A protein surface that mixes greasy side chains with charged ones poses a chemical problem: a binder has to shield the hydrocarbon from water without leaving polar groups buried and unpaired. The target here, a bacterial HicB-like antitoxin domain-containing protein, presents such a mixture across its helices, strands and loops.

Target sequence: MKGKYKIIIEWSQEDNAFVVSLPDIEVMQPCTHGESYQEALENAQDVLELLEEVYKQEEKSLPQPTFYG

The binder is a 121-residue nanobody, starting from this sequence: QVQLQESGGGLVQPGGSLRLSCAASGFTFDDYGMSWVRQAPGEGREWVSTIDISSGSTYYADSVEGRFTIARDNVKNTLYLLMDSLKSDDTAVYYCARAVPYRGHFIFDYWGQGTQVTVSS

Folding the sequences together gives this model.
């Protein structure tokens, strides 16, 4: 199920950046950002990898993703 | 299971002081940075302060620097926020958060229920 998480990328006028939210993940949102859609998406994927590694060290896993439908 | 429990909020007059506490359990407290984040009525969440694990370095939002002091007690697994010279703009729910560093900012992956601070005018 890795890589199937919802990723929301929105322009923030206040931050002058594309902000990223990961609604399936229990962190404060938005959790990262980018100067482009491409950078924001890459950063979203990096955050997921980081959290997976952190939780692996704690013998935990990320929540299951939720799907459209 | 990670648990964070804030306490110490209350009603104070402008210019007053409060100390917030956050009891942590369910993780190796020493291995993580810790932060305070606040939310005023009708506003988004605002980062207040962070204390890093590796150097003990402290960081503050411009709005609170010089008035607030973040501290931690790794024996008691407790995070503190010492608030002095309180202003009405400091009225908010204050959350204790576990901080995971990521490229110049923090991801907050656990937080408590918050404690209300009200500065009466």
């Amino acid at each position: 199920m890795k890589g199937k998480y919802k990723i929301i990328i929105e322009w923030s006028q206040e931050d002058n950046a594309f902000v990223v939210s990961l609604p399936d993940i229990e962190v404060m949102q938005p959790c990262t950002h980018g100067e482009s859609y491409q950078e924001a998406l890459e950063n979203a994927q990096d955050v997921l990898e980081l959290l997976e590694e952190v939780y692996k060290q704690e013998e935990k896993s990320l929540p299951q993703p939720t799907f459209y439908g | 299971q990670v648990q964070l429990q804030e306490s110490g909020g209350g009603l104070v007059q402008p210019g007053g002081s409060l100390r917030l506490s956050c009891a942590a359990s369910g993780f190796t407290f020493d291995d993580y940075g810790m932060s305070w984040v606040r939310q005023a009525p009708g506003e988004g969440r605002e980062w207040v302060s962070t204390i890093d694990i590796s150097s003990g370095s402290t960081y503050y939002a411009d709005s609170v620097e010089g008035r607030f002091t973040i501290a931690r007690d790794n024996v008691k697994n407790t995070l503190y926020l010492l608030m002095d010279s309180l202003k009405s703009d400091d009225t908010a729910v204050y959350y204790c958060a576990r901080a995971v560093p990521y490229r110049g900012h923090f991801i907050f992956d656990y937080w408590g229920q918050g404690t209300q601070v009200t500065v009466s005018s």

Residues are numbered sequentially along each chain, not by an antibody scheme. Every structure and outcome here is computed rather than measured. Each variant is compared with the baseline, the best design up to that point, and all substitutions are in the binder.

## Variant 1: F108→L

What happens when leucine replaces the aromatic F108 in the CDR3 loop?

Prediction: The modelled interface improves. Both residues rest against target M28 and share a backbone hydrogen bond with it, while elsewhere binder Y32 gains contact with target V54. The smaller side chain may let the nanobody settle more comfortably. L108 joins the baseline.

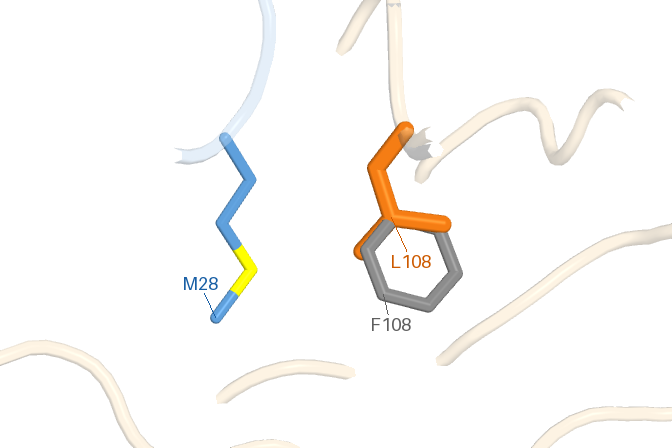
F108→L beside target M28, with the old side chain gray, the new one orange and target residues blue. These views use one predicted model apiece and draw its polar contacts as dashes; the discussion ignores those that don't recur across predictions.

## Variant 2: L108→Y

How does tyrosine fare at the same position?

Prediction: The modelled interaction gets weaker. The contacts with target M28 persist, but binder Y32 loses touch with target V54, suggesting that a ring here shifts the fit elsewhere. L108 stays.

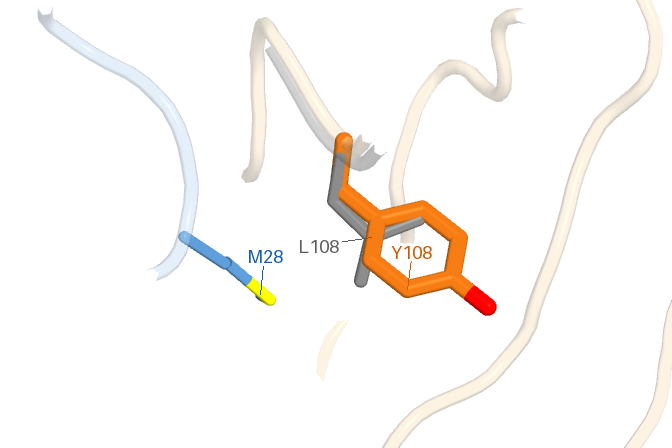
L108→Y beside target M28.

## Variant 3: I107→V

What if I107 in CDR3 is shortened to valine?

Prediction: Predicted binding is reduced. Isoleucine touches target V27, C31 and V47, whereas valine no longer reaches C31 and probably fills this hydrophobic patch less well. The baseline keeps I107.

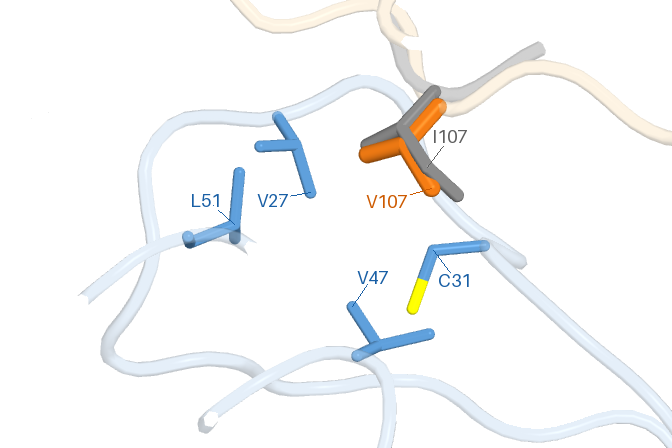
I107→V among target V27, C31, V47 and L51.

## Variant 4: I107→T

What does threonine do in place of I107?

Prediction: The modelled interface deteriorates sharply, and no reliable binding arrangement emerges. Threonine is shaped like valine but carries a hydroxyl, which probably suits the nonpolar surroundings of target V27, C31 and V47 poorly.

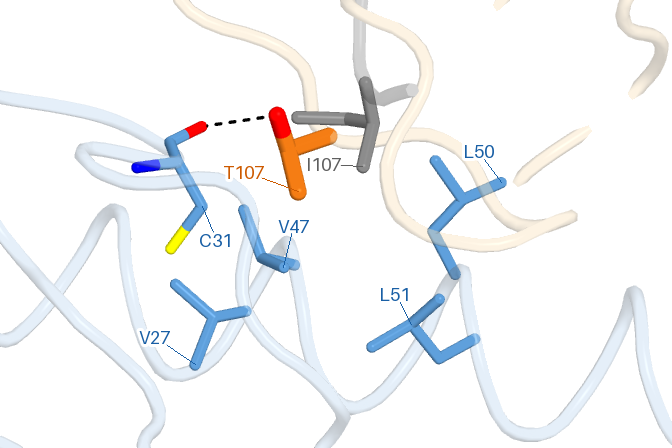
I107→T with target V27, C31, V47, L50 and L51.

## Variant 5: R98→Y

What follows when tyrosine replaces R98 at the base of CDR3?

Prediction: The predicted effect is strongly negative. Arginine forms a salt bridge with E58 on a target helix, a charge pairing that neutral tyrosine cannot supply. That loss is a plausible cause, though the variant's position on the target is uncertain.

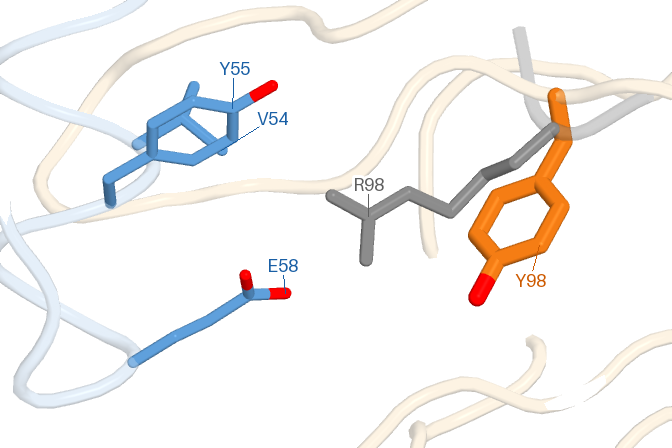
R98→Y laid onto the baseline pose, near target V54, Y55 and E58.

## Variant 6: Y102→R

How does arginine compare with tyrosine at CDR3 position 102?

Prediction: Predicted binding is greatly reduced, with no dependable model of the complex. Tyrosine lies against target D46, V47 and L50 and hydrogen-bonds to the backbone of target N43. Despite the nearby acid, a flexible, charged side chain seems a poor substitute for the ring.

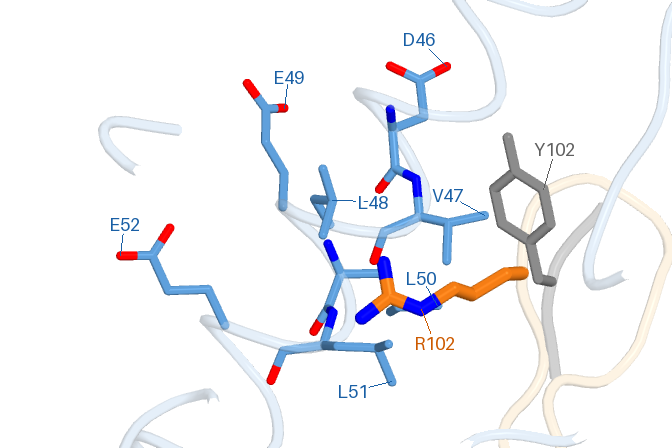
Y102→R laid onto the baseline pose, with target residues including D46, V47 and L50.

## Variant 7: L108→W

What if position 108 carries tryptophan?

Prediction: The modelled interaction gets much weaker, and the nanobody cannot be placed with confidence. Leucine fits beside target M28, where the double ring may be too bulky to preserve the backbone hydrogen bond. Leucine, ahead of all three aromatics, stays.

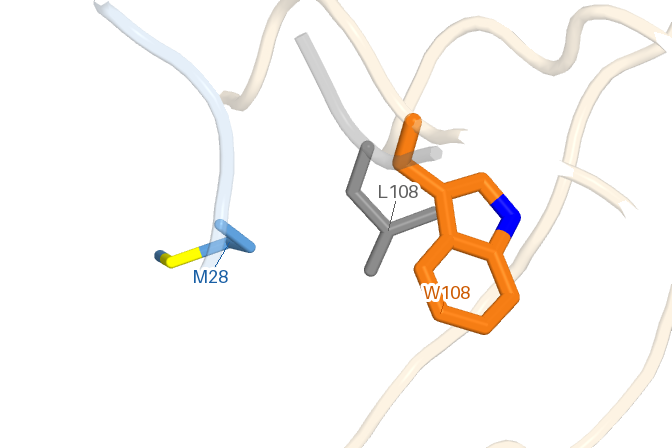
L108→W next to target M28.

## Variant 8: V100→W

And what does tryptophan do in place of V100 in CDR3?

Prediction: The modelled interface deteriorates severely. Valine sits against target L50, and a much larger side chain may crowd that helix. The new structure is too uncertain to confirm this, and V100 is retained.

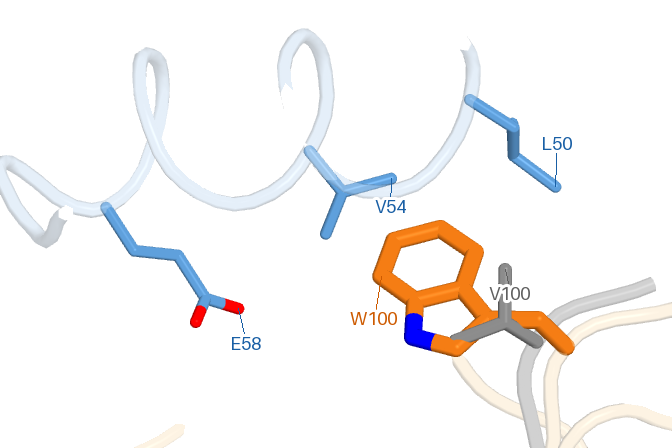
V100→W facing target L50, V54 and E58.

## Variant 9: Y102→F

What happens when Y102 loses its hydroxyl?

Prediction: Predicted binding is greatly improved. The hydrogen bond to the target's N43 backbone disappears, but the ring now nestles against T32 and N43 as well as D46, V47 and L50. Binder R103 also gains close contact with target D46, and binder H105 a hydrogen bond to target T32. Burying the hydroxyl may cost more than its bond repays. F102 enters the baseline.

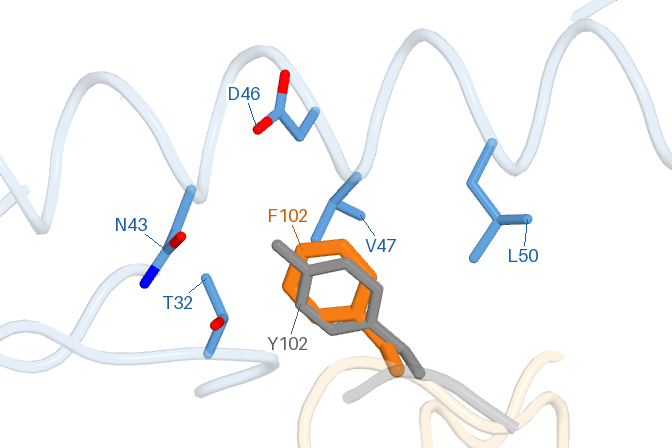
Y102→F among target T32, N43, D46, V47 and L50.

## Variant 10: Y110→D

What is the effect of aspartate in place of Y110, at the end of CDR3?

Prediction: Predicted binding is essentially unchanged. Tyrosine touches target Y55 and hydrogen-bonds to target K60, while aspartate forms a salt bridge with K60. Binder Y32 also loses its hydrogen bond to target E58. Gains and losses may cancel, and the baseline keeps Y110.

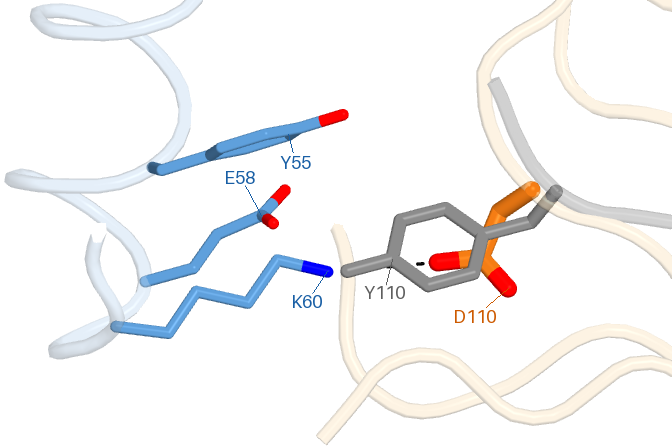
Y110→D near target Y55, E58 and K60.

## Variant 11: I107→T

How does threonine at 107 behave now that F102 is present?

Prediction: The predicted effect is again strongly negative, with no trustworthy placement of the binder. Isoleucine contacts target V27 and V47 in this baseline, and the preference for hydrocarbon there appears to hold with either ring at 102.

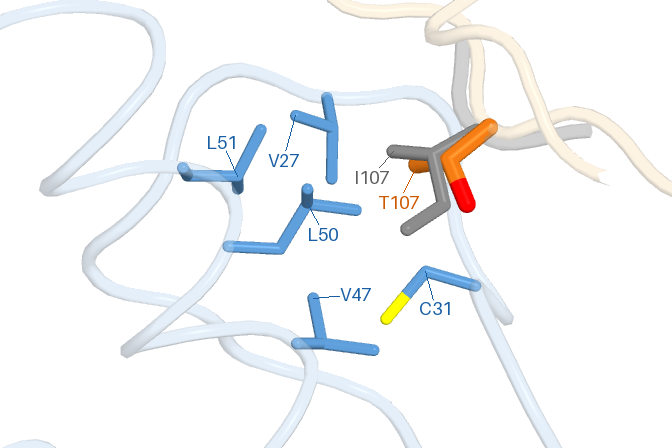
I107→T laid onto the baseline pose, with target V27, C31, V47, L50 and L51.

## Variant 12: F102→Q

What if glutamine takes the place of F102?

Prediction: The modelled interaction becomes far weaker, and its geometry is unresolved. A polar amide probably cannot cover target V47 and L50 as the phenyl ring does.

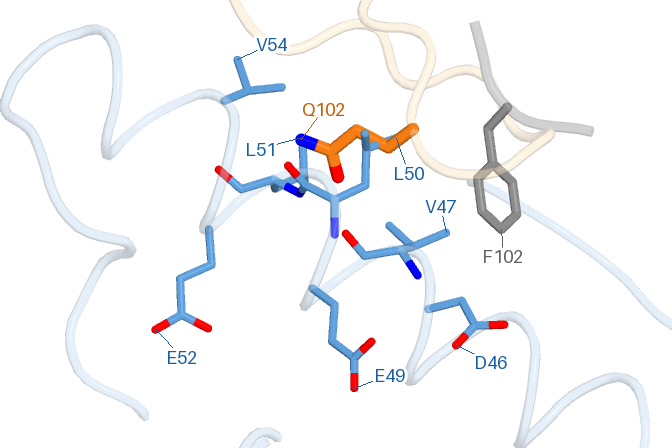
F102→Q laid onto the baseline pose, with target residues including D46, V47 and L50.

## Variant 13: Y32→H

How does histidine compare with Y32 in CDR1?

Prediction: The modelled interface is about as good as before. Tyrosine leans on target V54 and hydrogen-bonds to target E58, while histidine only grazes E58. The contacts do not explain why this costs so little. Y32 remains in the baseline.

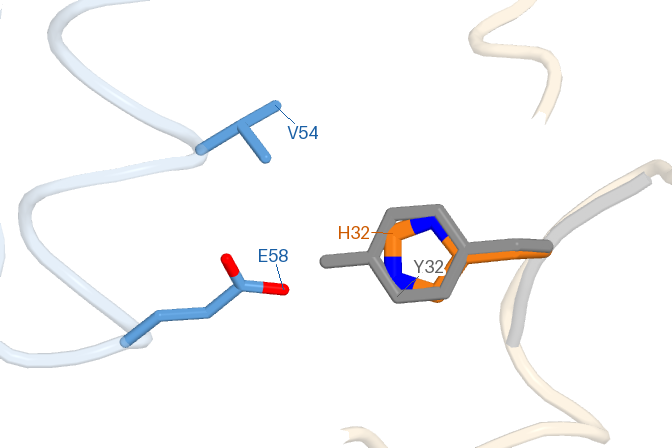
Y32→H beside target V54 and E58.

## Variant 14: R98→H

What does histidine do at position 98?

Prediction: Predicted binding is sharply reduced, leaving no convincing bound structure. Histidine is shorter than arginine and mostly uncharged at neutral pH, so it is unlikely to maintain the salt bridge to target E58.

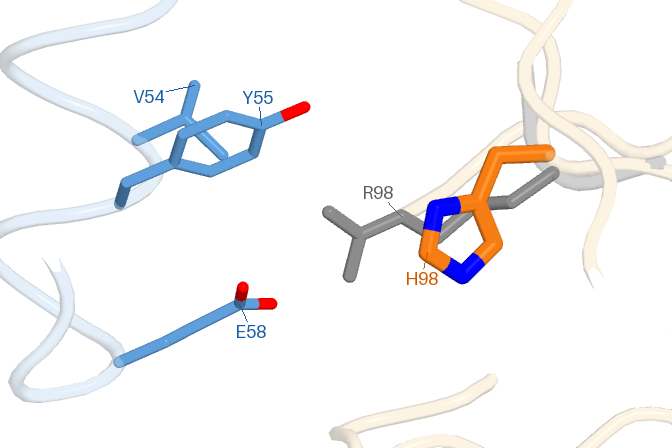
R98→H laid onto the baseline pose, near target V54, Y55 and E58.

## Variant 15: H105→N

What happens when asparagine replaces H105 in CDR3?

Prediction: The modelled interface deteriorates. Histidine lies along a target strand, hydrogen-bonding to the C31 backbone and to T32, which it also rests against. Asparagine merely brushes target H33, perhaps lacking the reach for those bonds. H105 is kept.

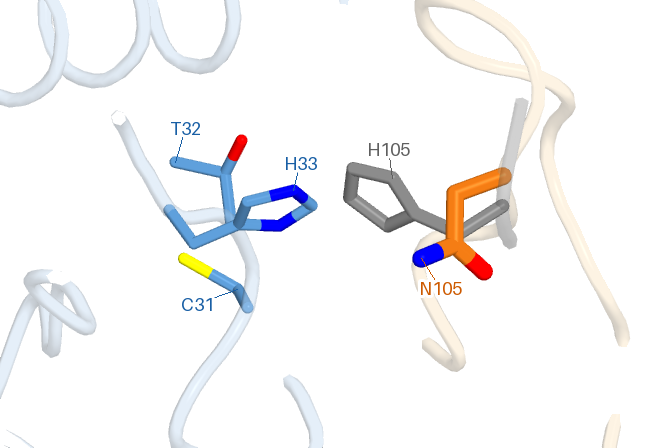
H105→N alongside target C31, T32 and H33.

## Variant 16: R98→M

How does methionine fare in place of R98?

Prediction: The modelled interaction gets much weaker, and no binding mode is well supported. Methionine is long and flexible but neutral. Taken with tyrosine and histidine, it suggests that arginine's charge pairing with target E58 is what matters.

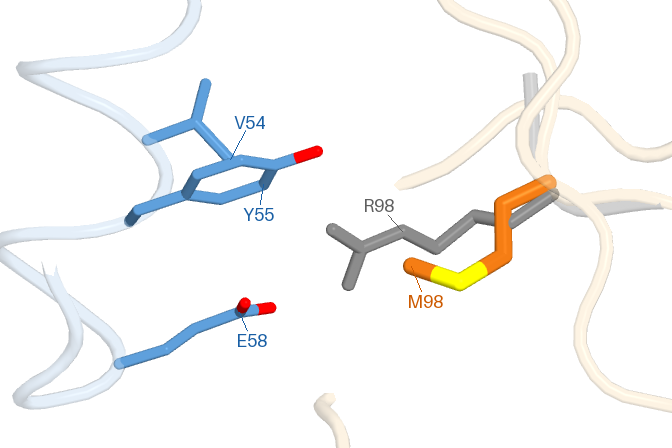
R98→M laid onto the baseline pose, near target V54, Y55 and E58.

## Variant 17: F102→G

What if glycine removes the side chain at 102 altogether?

Prediction: The predicted effect is large and negative. The ring's broad footprint shrinks to a glancing contact with target L50. Binder R103 also loses its hydrogen bond to target N43 and its close fit against D46, so the ring may help position its neighbor.

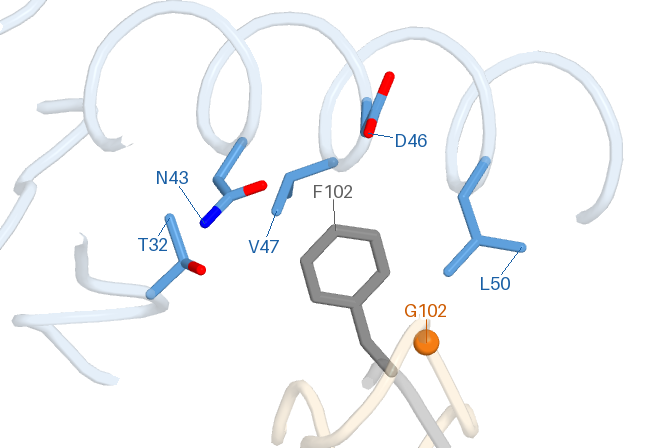
F102→G with target T32, N43, D46, V47 and L50.

## Variant 18: Y32→F

What comes of removing the hydroxyl from Y32?

Prediction: Predicted binding is improved. Phenylalanine keeps the contact with target V54 and gives up the hydrogen bond to E58. That bond seems dispensable, as the histidine variant also suggests, and a plain ring may suit the valine better. F32 is carried forward.

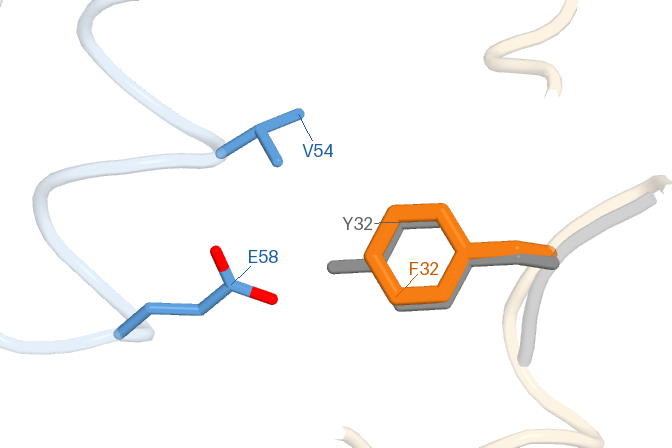
Y32→F beside target V54 and E58.

## What this target wants

The best design combines Y32→F/Y102→F/F108→L. Its interface is modelled with confidence, and predicted binding is greatly improved over the start.

Final sequence: QVQLQESGGGLVQPGGSLRLSCAASGFTFDDFGMSWVRQAPGEGREWVSTIDISSGSTYYADSVEGRFTIARDNVKNTLYLLMDSLKSDDTAVYYCARAVPFRGHFILDYWGQGTQVTVSS

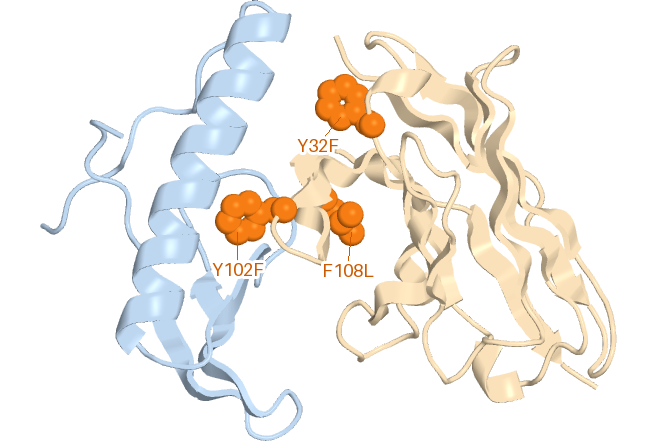
The whole final complex, with the target pale blue, the binder pale orange and side chains that differ from the start as orange spheres.

The predictions favor a closely fitted hydrophobic center, supplied mainly by CDR3. That means phenylalanine at binder position 102 against target V47 and L50, isoleucine at 107 against V27 and V47, compact valine at 100 beside L50, and leucine at 108 beside M28. The binder's framework residues V37, R45 and W111 also contact M28, though no variant tests them. In CDR1, phenylalanine at 32 is favored against target V54.

Around this center, the predictions favor particular polar pairings: binder R98 with target E58, and binder H105 with target C31 and T32. Position 110 is more forgiving, accepting tyrosine or aspartate opposite target K60.

The substitutions to avoid, by these predictions, are polar side chains or glycine at 102, shorter or more polar ones at 107, aromatics at 108, tryptophan at 100, asparagine at 105 and loss of the charge at 98. A hydrogen bond alone is no reason to keep a residue: at both 32 and 102, the modelled interface improves when the hydroxyl that makes one is removed.